Side-chain swaps in a minibinder against a Bartonella ABC-type ATPase

The target is an ABC-type ATPase from Bartonella, possibly just one domain of it. Its site combines hydrophobic side chains from several strands and a helix with neighbouring loops and charged residues.

Target sequence: MQPELWIIAGVNGAGKTTFTTCRKFKMPIVNPDVLPGAPVEQGIAAVKQREALVKAQQSFAVETTATGNVFLKKVQDIKNQGFRINLVYIGLDSAKTSGLRVRSRVKSGGHNIVKEDIERRYPRSMANLPKLMEIADLSLVFDNSTSRAYSLVLHRDKGHVQFIRKDLPQWAVKAIPEKILFLNSEDKSG

Starting binder, 63 residues: MTLQEQIEALARSEERALGPDHPDVRRLREAAERLPGASPEEKGEAAQVMAQAIYRALRRRAQ

A model of the two together, with the target as the first chain:
Amino acid sequence: MQPELWIIAGVNGAGKTTFTTCRKFKMPIVNPDVLPGAPVEQGIAAVKQREALVKAQQSFAVETTATGNVFLKKVQDIKNQGFRINLVYIGLDSAKTSGLRVRSRVKSGGHNIVKEDIERRYPRSMANLPKLMEIADLSLVFDNSTSRAYSLVLHRDKGHVQFIRKDLPQWAVKAIPEKILFLNSEDKSG
Amino acid sequence: MTLQEQIEALARSEERALGPDHPDVRRLREAAERLPGASPEEKGEAAQVMAQAIYRALRRRAQ
């Protein structure tokens, strides 16, 4: 059975942990935020945990903001080691929404993230979305901005778009290459 | 389309392929039934149920 990596990606407050803590998601989950230590130690521990699962050829999920280029290279390395890559990206319409969601979390006892870091991370996560889609075998892109929370925006399988929601959120139009959005060898028009 | 409408559409499609008693069809329909008035946690759970159903449908077609 081919091992699988599920990448649950999105900015802070997007709903990644809500998505992964569902009882139906039955595999190890690497999430630096729940590991012991300061952020640097959490990152080192997450890398070690991930490397052990890859060496064992064991399917697993990661939660990530997907803001670093090192992560993209690592995903490619994992794919080259025989893993099927499944991407779930959960998007928010703005850094402001991300900040409001984080503030709500802090009120409930969660960790705070300073506004400047939220504003820095938001565009980096969006810029990496299409790069992750090019590596992934399955891509599911959700919008979690409004009352229609977790509405599927895009389903792509091995380079073939199976579904695009008719009313695309602006963040998705900006982040996802037009070729993917308006699809299928539109050679005559483009 | 809302998450509920998307799950209901997938459930109809999977029911045609697998029959009404298949576990994936039942999971999808149960998830959709919980969505009116759902908490953020319940919405996230429903989205994950849909993601897994899409994945399993994909794997069945690949065989």
């Amino acid at each position: 059975m081919q091992p699988e990596l599920w990448i649950i990606a999105g900015v802070n407050g997007a709903g990644k942990t809500t998505f992964t803590t569902c009882r139906k998601f039955k595999m190890p989950i690497v999430n630096p935020d729940v590991l012991p230590g300061a952020p640097v130690e959490q990152g080192i521990a997450a890398v070690k945990q991930r490397e052990a699962l890859v060496k064992a050829q064991q399917s697993f999920a990661v939660e990530t903001t997907a803001t670093g280029n090192v992560f993209l290279k690592k995903v490619q390395d994992i794919k080259n080691q025989g893993f099927r890559i499944n991407l779930v990206y959960i998007g928010l319409d703005s850094a402001k929404t991300s900040g409001l969601r984080v503030r709500s979390r802090v009120k409930s006892g969660g960790h705070n993230i300073v506004k400047e870091d939220i504003e820095r991370r938001y565009p980096r996560s969006m810029a990496n979305l299409p790069k992750l889609m090019e590596i992934a075998d399955l891509s599911l892109v959700f919008d979690n901005s409004t009352s229609r929370a977790y509405s599927l925006v895009l389903h792509r399988d091995k380079g073939h778009v199976q579904f695009i929601r008719k009313d695309l959120p602006q963040w998705a139009v900006k982040a996802i290459p037009e070729k993917i959005l308006f699809l299928n060898s539109e050679d005559k028009s483009g | 389309m809302t998450l509920q409408e998307q799950i209901e559409a997938l459930a109809r499609s999977e029911e045609r392929a697998l029959g009404p008693d298949h576990p994936d069809v039942r999971r999808l329909r149960e998830a959709a039934e919980r969505l009116p008035g759902a908490s953020p946690e319940e919405k996230g759970e429903a989205a994950q149920v849909m993601a897994q159903a899409i994945y399993r449908a994909l794997r069945r077609r690949a065989q």

The starting binder engages mainly through helix 3, with help from helix 1. All structures and binding effects here are computed predictions, and none is an experimental measurement. Each variant is built on the running best and compared with it.

1. Lys43Phe/Ala47Ile/Gln48Tyr scores far below the starting design. Originally, binder Lys43 rests on target Tyr150, Ala47 on Phe19, Phe142 and Tyr150, and Gln48 on Phe19, Cys22, Lys24 and Phe25. The variant cannot be placed reliably. Isoleucine may crowd the aromatic rings around position 47, but the three swaps are not separated here.

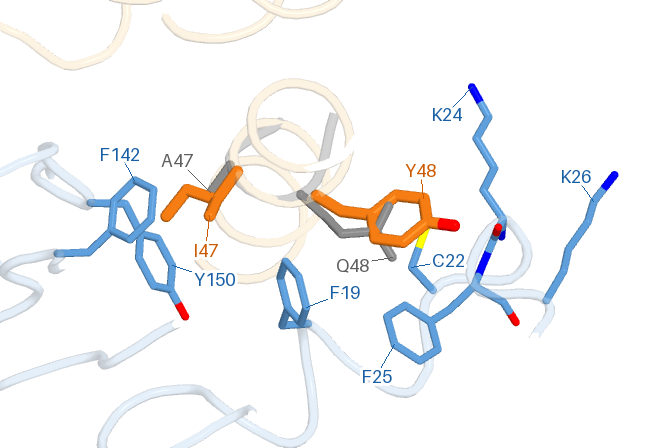
Gln48Tyr and Ala47Ile near target Phe19, Phe25, Phe142 and Tyr150, with old side chains gray, new ones orange and target residues blue. In every panel, a dashed line is a polar contact in that particular model; the text counts only contacts that most of the models share.

2. Gly44Ala/Ala47Asn/Ala51Phe is predicted to be severely damaging. The binder adopts a different pose, with positions 44 and 47 making no lasting contact. Binder Ala51 had grazed target Trp6, Phe19 and Leu140, whereas Phe51 lies against Val161 through Ile164 and Phe182. Enlarging three small residues on one helix face plausibly prevents the original close approach.

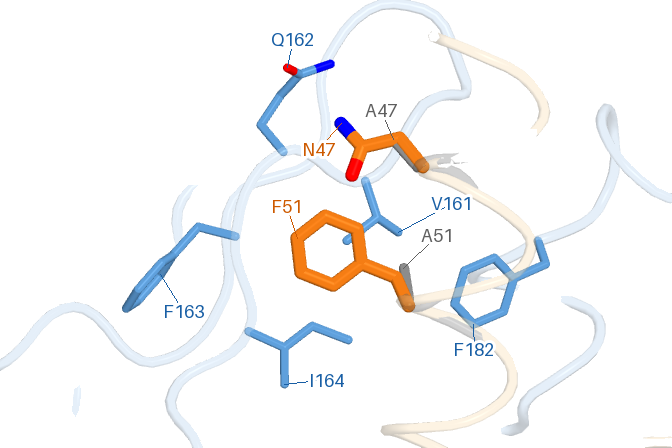
Ala51Phe and Ala47Asn, with the binders superimposed, alongside target Val161, Phe163, Ile164 and Phe182.

3. Leu58Val scores above the starting design and becomes the running best. Both side chains sit against target Asp157, late in helix 3. A smaller hydrophobic group may be easier to accommodate beside a carboxylate, but the unchanged contact does not explain the gain.

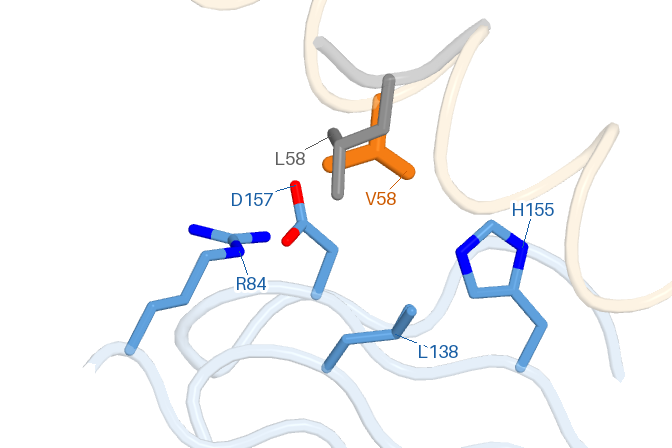
Leu58Val beside target Arg84, Leu138, His155 and Asp157.

4. Gln48Tyr, now alone, is predicted to be advantageous and is kept. Glutamine's hydrogen bond to the target Phe19 backbone goes, while tyrosine still covers Phe19, Cys22 and Phe25, probably suiting this nonpolar patch better than an amide. Elsewhere, binder Lys43 gains contact with target Tyr150, binder Arg59 forms a salt bridge with Glu4, and binder Thr2 leaves Arg148. This swap by itself therefore seems an unlikely cause of variant 1's result.

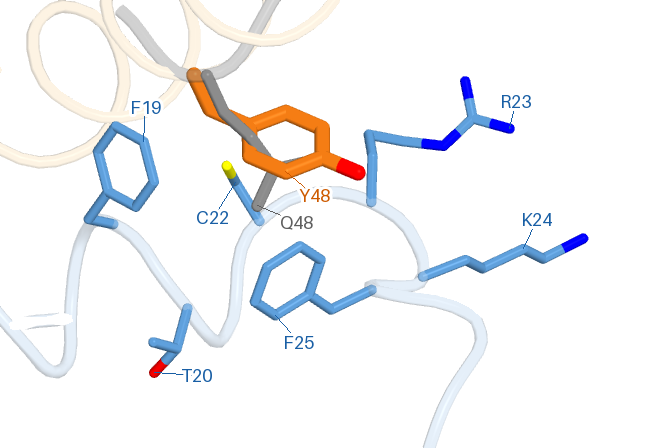
Gln48Tyr near target Phe19, Cys22, Lys24 and Phe25.

5. Pro40Lys/Met50Phe/Gln52Met scores above the running best, and all three swaps carry forward. Binder Phe50 keeps methionine's contact with target Phe142 and adds Leu152. Met52 offers target Trp6 a less polar partner than glutamine did. Binder Pro40 had skimmed target Thr18 and Tyr150, and lysine skims only Thr18. Better hydrophobic coverage is a reasonable inference, though no single swap can take the credit.

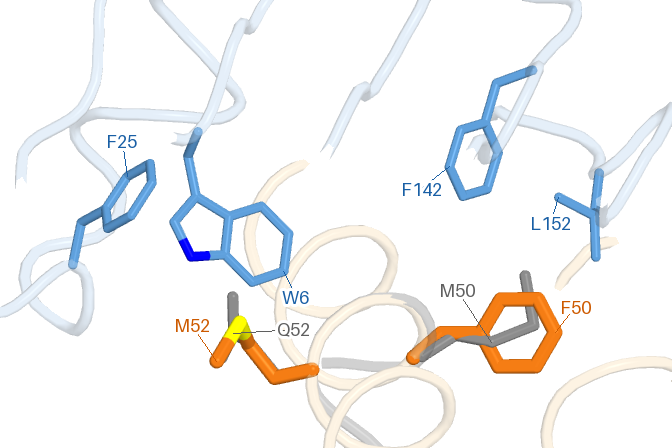
Met50Phe and Gln52Met with target Trp6, Phe25, Phe142 and Leu152.

6. Val58Ala is predicted to be tolerated, with no gain, so valine stays. Alanine hardly reaches target Asp157, which valine lies against. That packing apparently contributes little, consistent with variant 3 having removed something unfavorable about leucine.

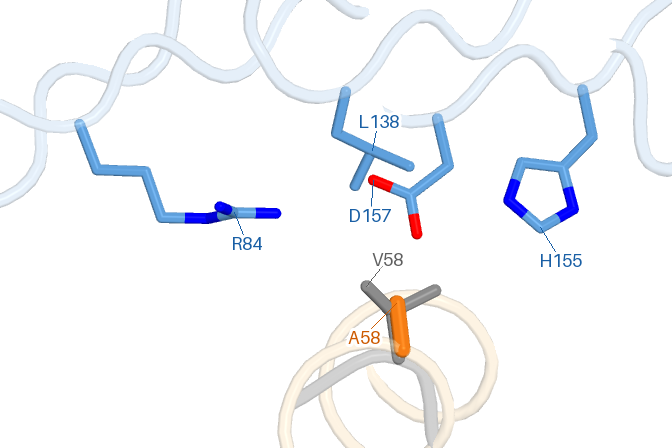
Val58Ala near target Leu138, His155 and Asp157.

7. Tyr55His scores level with the running best and is not adopted. Histidine preserves the hydrogen bond to target Glu4 and the contacts with Trp6 and Leu138, while giving up packing against Glu4 and Asn86. A ring that can donate a hydrogen bond seems sufficient at this partly polar spot.

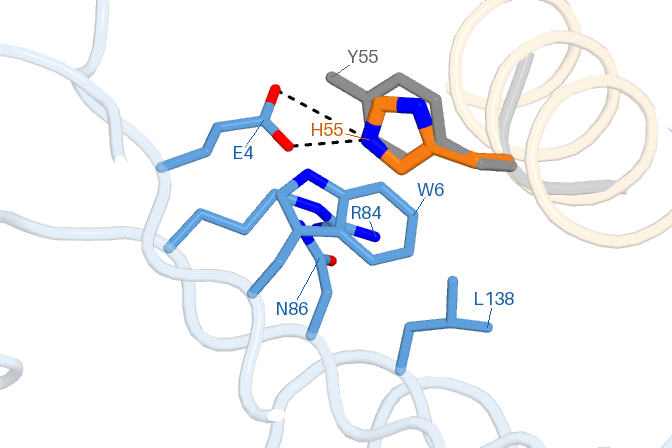
Tyr55His among target Glu4, Trp6, Asn86 and Leu138.

8. With Glu45Ala, the prediction is essentially unchanged, and glutamate remains. Binder Glu45 lies against target Cys22 and Lys24 and forms a salt bridge with the lysine, whereas alanine only brushes Cys22. The ion pair may earn little because pairing charges also costs them some hydration.

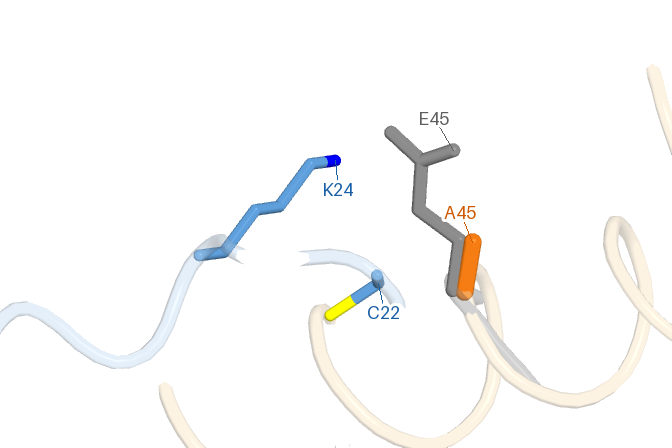
Glu45Ala next to target Cys22 and Lys24.

9. Gln6Phe/Met52Gln/Ile54Met is predicted to be highly damaging, and no dependable pose emerges. In the running best, binder Gln6 on helix 1 touches target Ser151 and Leu152 and hydrogen bonds to the Leu152 backbone. Binder Met52 meets target Trp6, and Ile54 meets Leu140 and His155. A phenylalanine side chain cannot make that hydrogen bond, but altered packing at 52 or 54 could also matter.

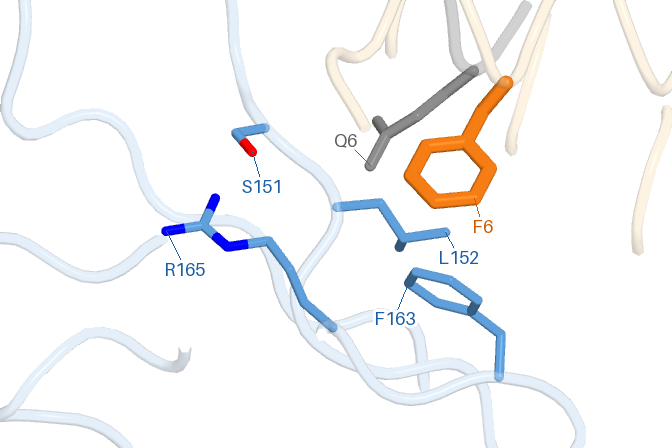
Gln6Phe near target Ser151, Leu152, Phe163 and Arg165.

10. Tyr48Trp scores about the same as the running best, which keeps tyrosine. Either ring covers target Phe19, Cys22, Lys24 and Phe25, although tryptophan here lacks tyrosine's hydrogen bond to the Lys24 backbone. Broad aromatic packing may count for more than that bond.

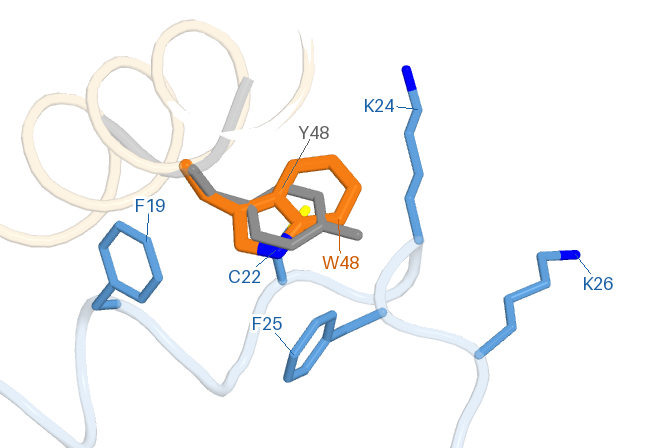
Tyr48Trp with target Phe19, Cys22, Lys24 and Phe25.

11. Tyr48Trp/Ile54Thr/Tyr55His scores below the running best. Binder Trp48 keeps tyrosine's contacts and also reaches target Trp6 and Met27, while His55 behaves as in variant 7. Binder Thr54 retains target His155 but loses isoleucine's contact with Leu140. In addition, binder Ala51 leaves target Phe19 and Val49 meets Lys24. Since the ring swaps are each tolerated alone, suspicion falls on the smaller, more polar threonine, though a combined effect remains possible.

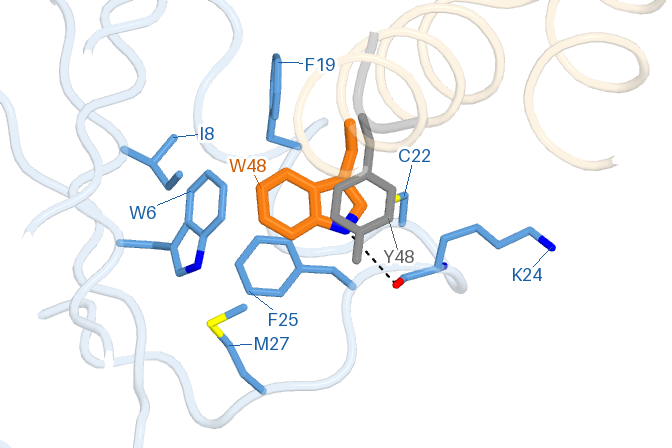
Tyr48Trp among target Trp6, Phe19, Lys24, Phe25 and Met27.

12. Leu3Val/Ala51Lys/Met52Leu is predicted to be very damaging, leaving no trustworthy placement. Beforehand, binder Leu3, Ala51 and Met52 contact target Tyr150, Phe19 and Trp6, respectively. Lysine at 51 would push a long, charged side chain into a hydrophobic surface. Together with variant 2, this suggests limited room there, but neither variant isolates the position.

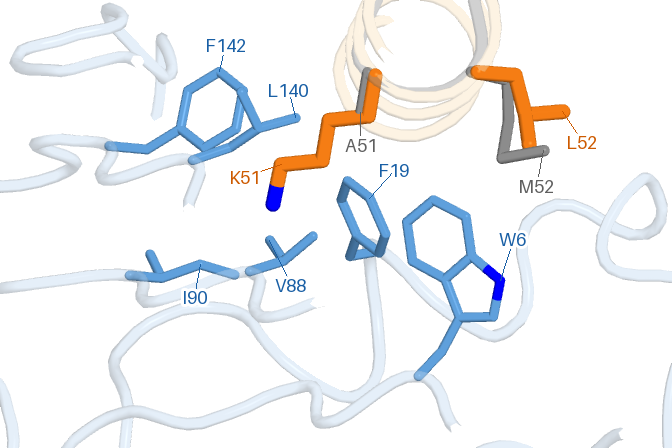
Ala51Lys and Met52Leu, overlaid on the earlier pose, with target Trp6, Phe19, Leu140 and Phe142.

13. The reversion Phe50Met is predicted to be tolerated, without displacing the running best. Methionine holds on to target Phe142 and loses Leu152. The ring's extra contact thus looks dispensable, which cautions against crediting it for variant 5.

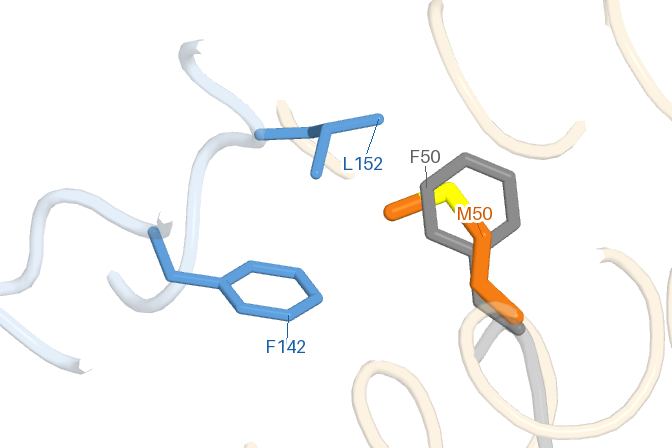
Phe50Met beside target Phe142 and Leu152.

14. Val58Lys scores on a par with the running best, so valine is retained. Lysine keeps the packing against target Asp157 and adds a salt bridge to it, contact with Leu138 and a hydrogen bond to the Asp137 backbone. The cost of desolvating and ordering a flexible side chain may cancel these additions.

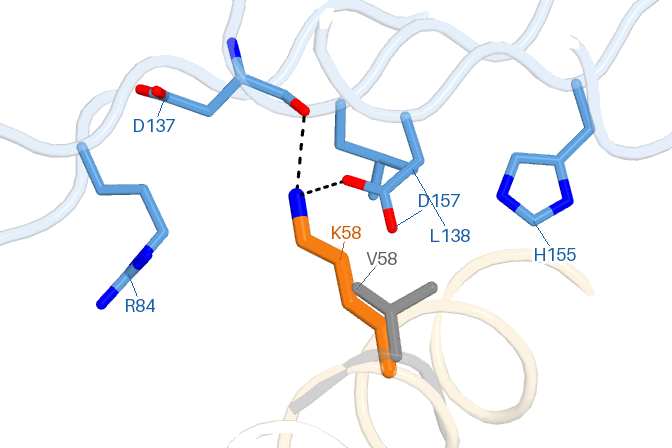
Val58Lys near target Asp137, Leu138 and Asp157.

15. Gln6Asn/Ala32Leu/Tyr48Leu is predicted to be damaging. Binder Asn6 still bonds to the target Leu152 backbone but loses glutamine's packing against Ser151 and Leu152. Binder Leu48 touches the same residues as tyrosine without bonding to target Lys24, and position 32 on helix 2 has no stable target contact either way. Binder Met1 and Val49 pick up target Phe163 and Lys24, respectively, while Ala51 loses Phe19. The shorter amide, the missing ring or a change within the binder could each contribute.

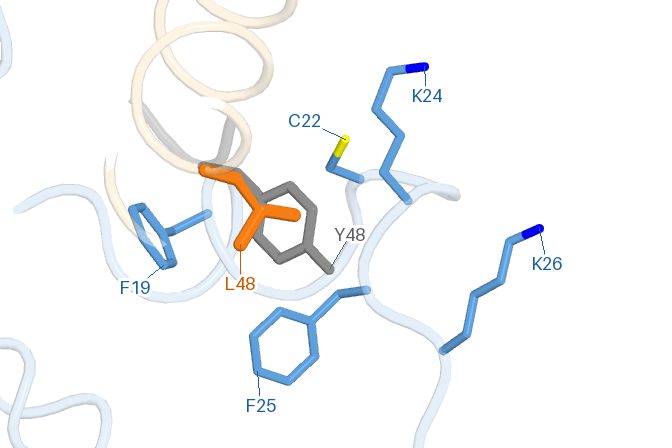
Tyr48Leu with target Phe19, Cys22, Lys24 and Phe25.

16. Gln6Val scores below the running best. Valine still touches target Leu152 but loses both the hydrogen bond to its backbone and the Ser151 contact. A new contact between binder Met1 and target Phe163 does not compensate. This single swap suggests that glutamine's reach and polar tip suit the target strand, in keeping with variants 9 and 15.

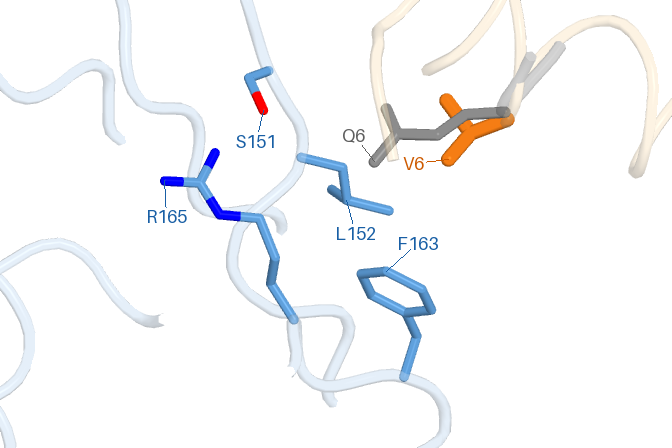
Gln6Val beside target Ser151, Leu152 and Phe163.

The best design overall is variant 5, which carries Pro40Lys/Gln48Tyr/Met50Phe/Gln52Met/Leu58Val. It scores far above the start, and its interface is predicted with confidence.

Final sequence: MTLQEQIEALARSEERALGPDHPDVRRLREAAERLPGASKEEKGEAAYVFAMAIYRAVRRRAQ

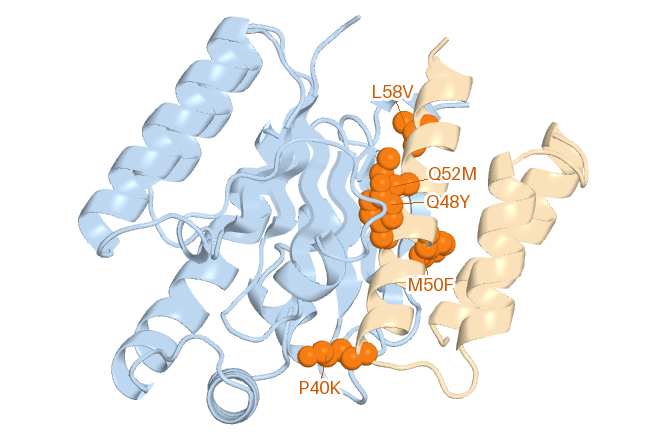
The final complex, with the target pale blue, the binder pale orange and side chains that differ from the start as orange spheres.

Against this target, the predictions favor a largely hydrophobic helix face backed by glutamine at binder position 6, where it bonds to the target Leu152 backbone. They favor tyrosine or tryptophan at 48 over target Phe19 and Phe25, and accept tyrosine or histidine at 55 beside target Glu4 and Trp6. Phenylalanine or methionine serves at 50. On the weaker evidence of combined swaps, they also favor alanine at 47 and 51, methionine at 52, and isoleucine at 54 against target Leu140.

Position 58 accepts valine, alanine or lysine, with leucine less favorable, and salt bridges from 45 or 58 bring no clear predicted benefit. The changes to avoid are shortening binder Gln6 or removing its amide and, more tentatively, putting bulk or charge at 47 and 51 or a small polar residue at 54.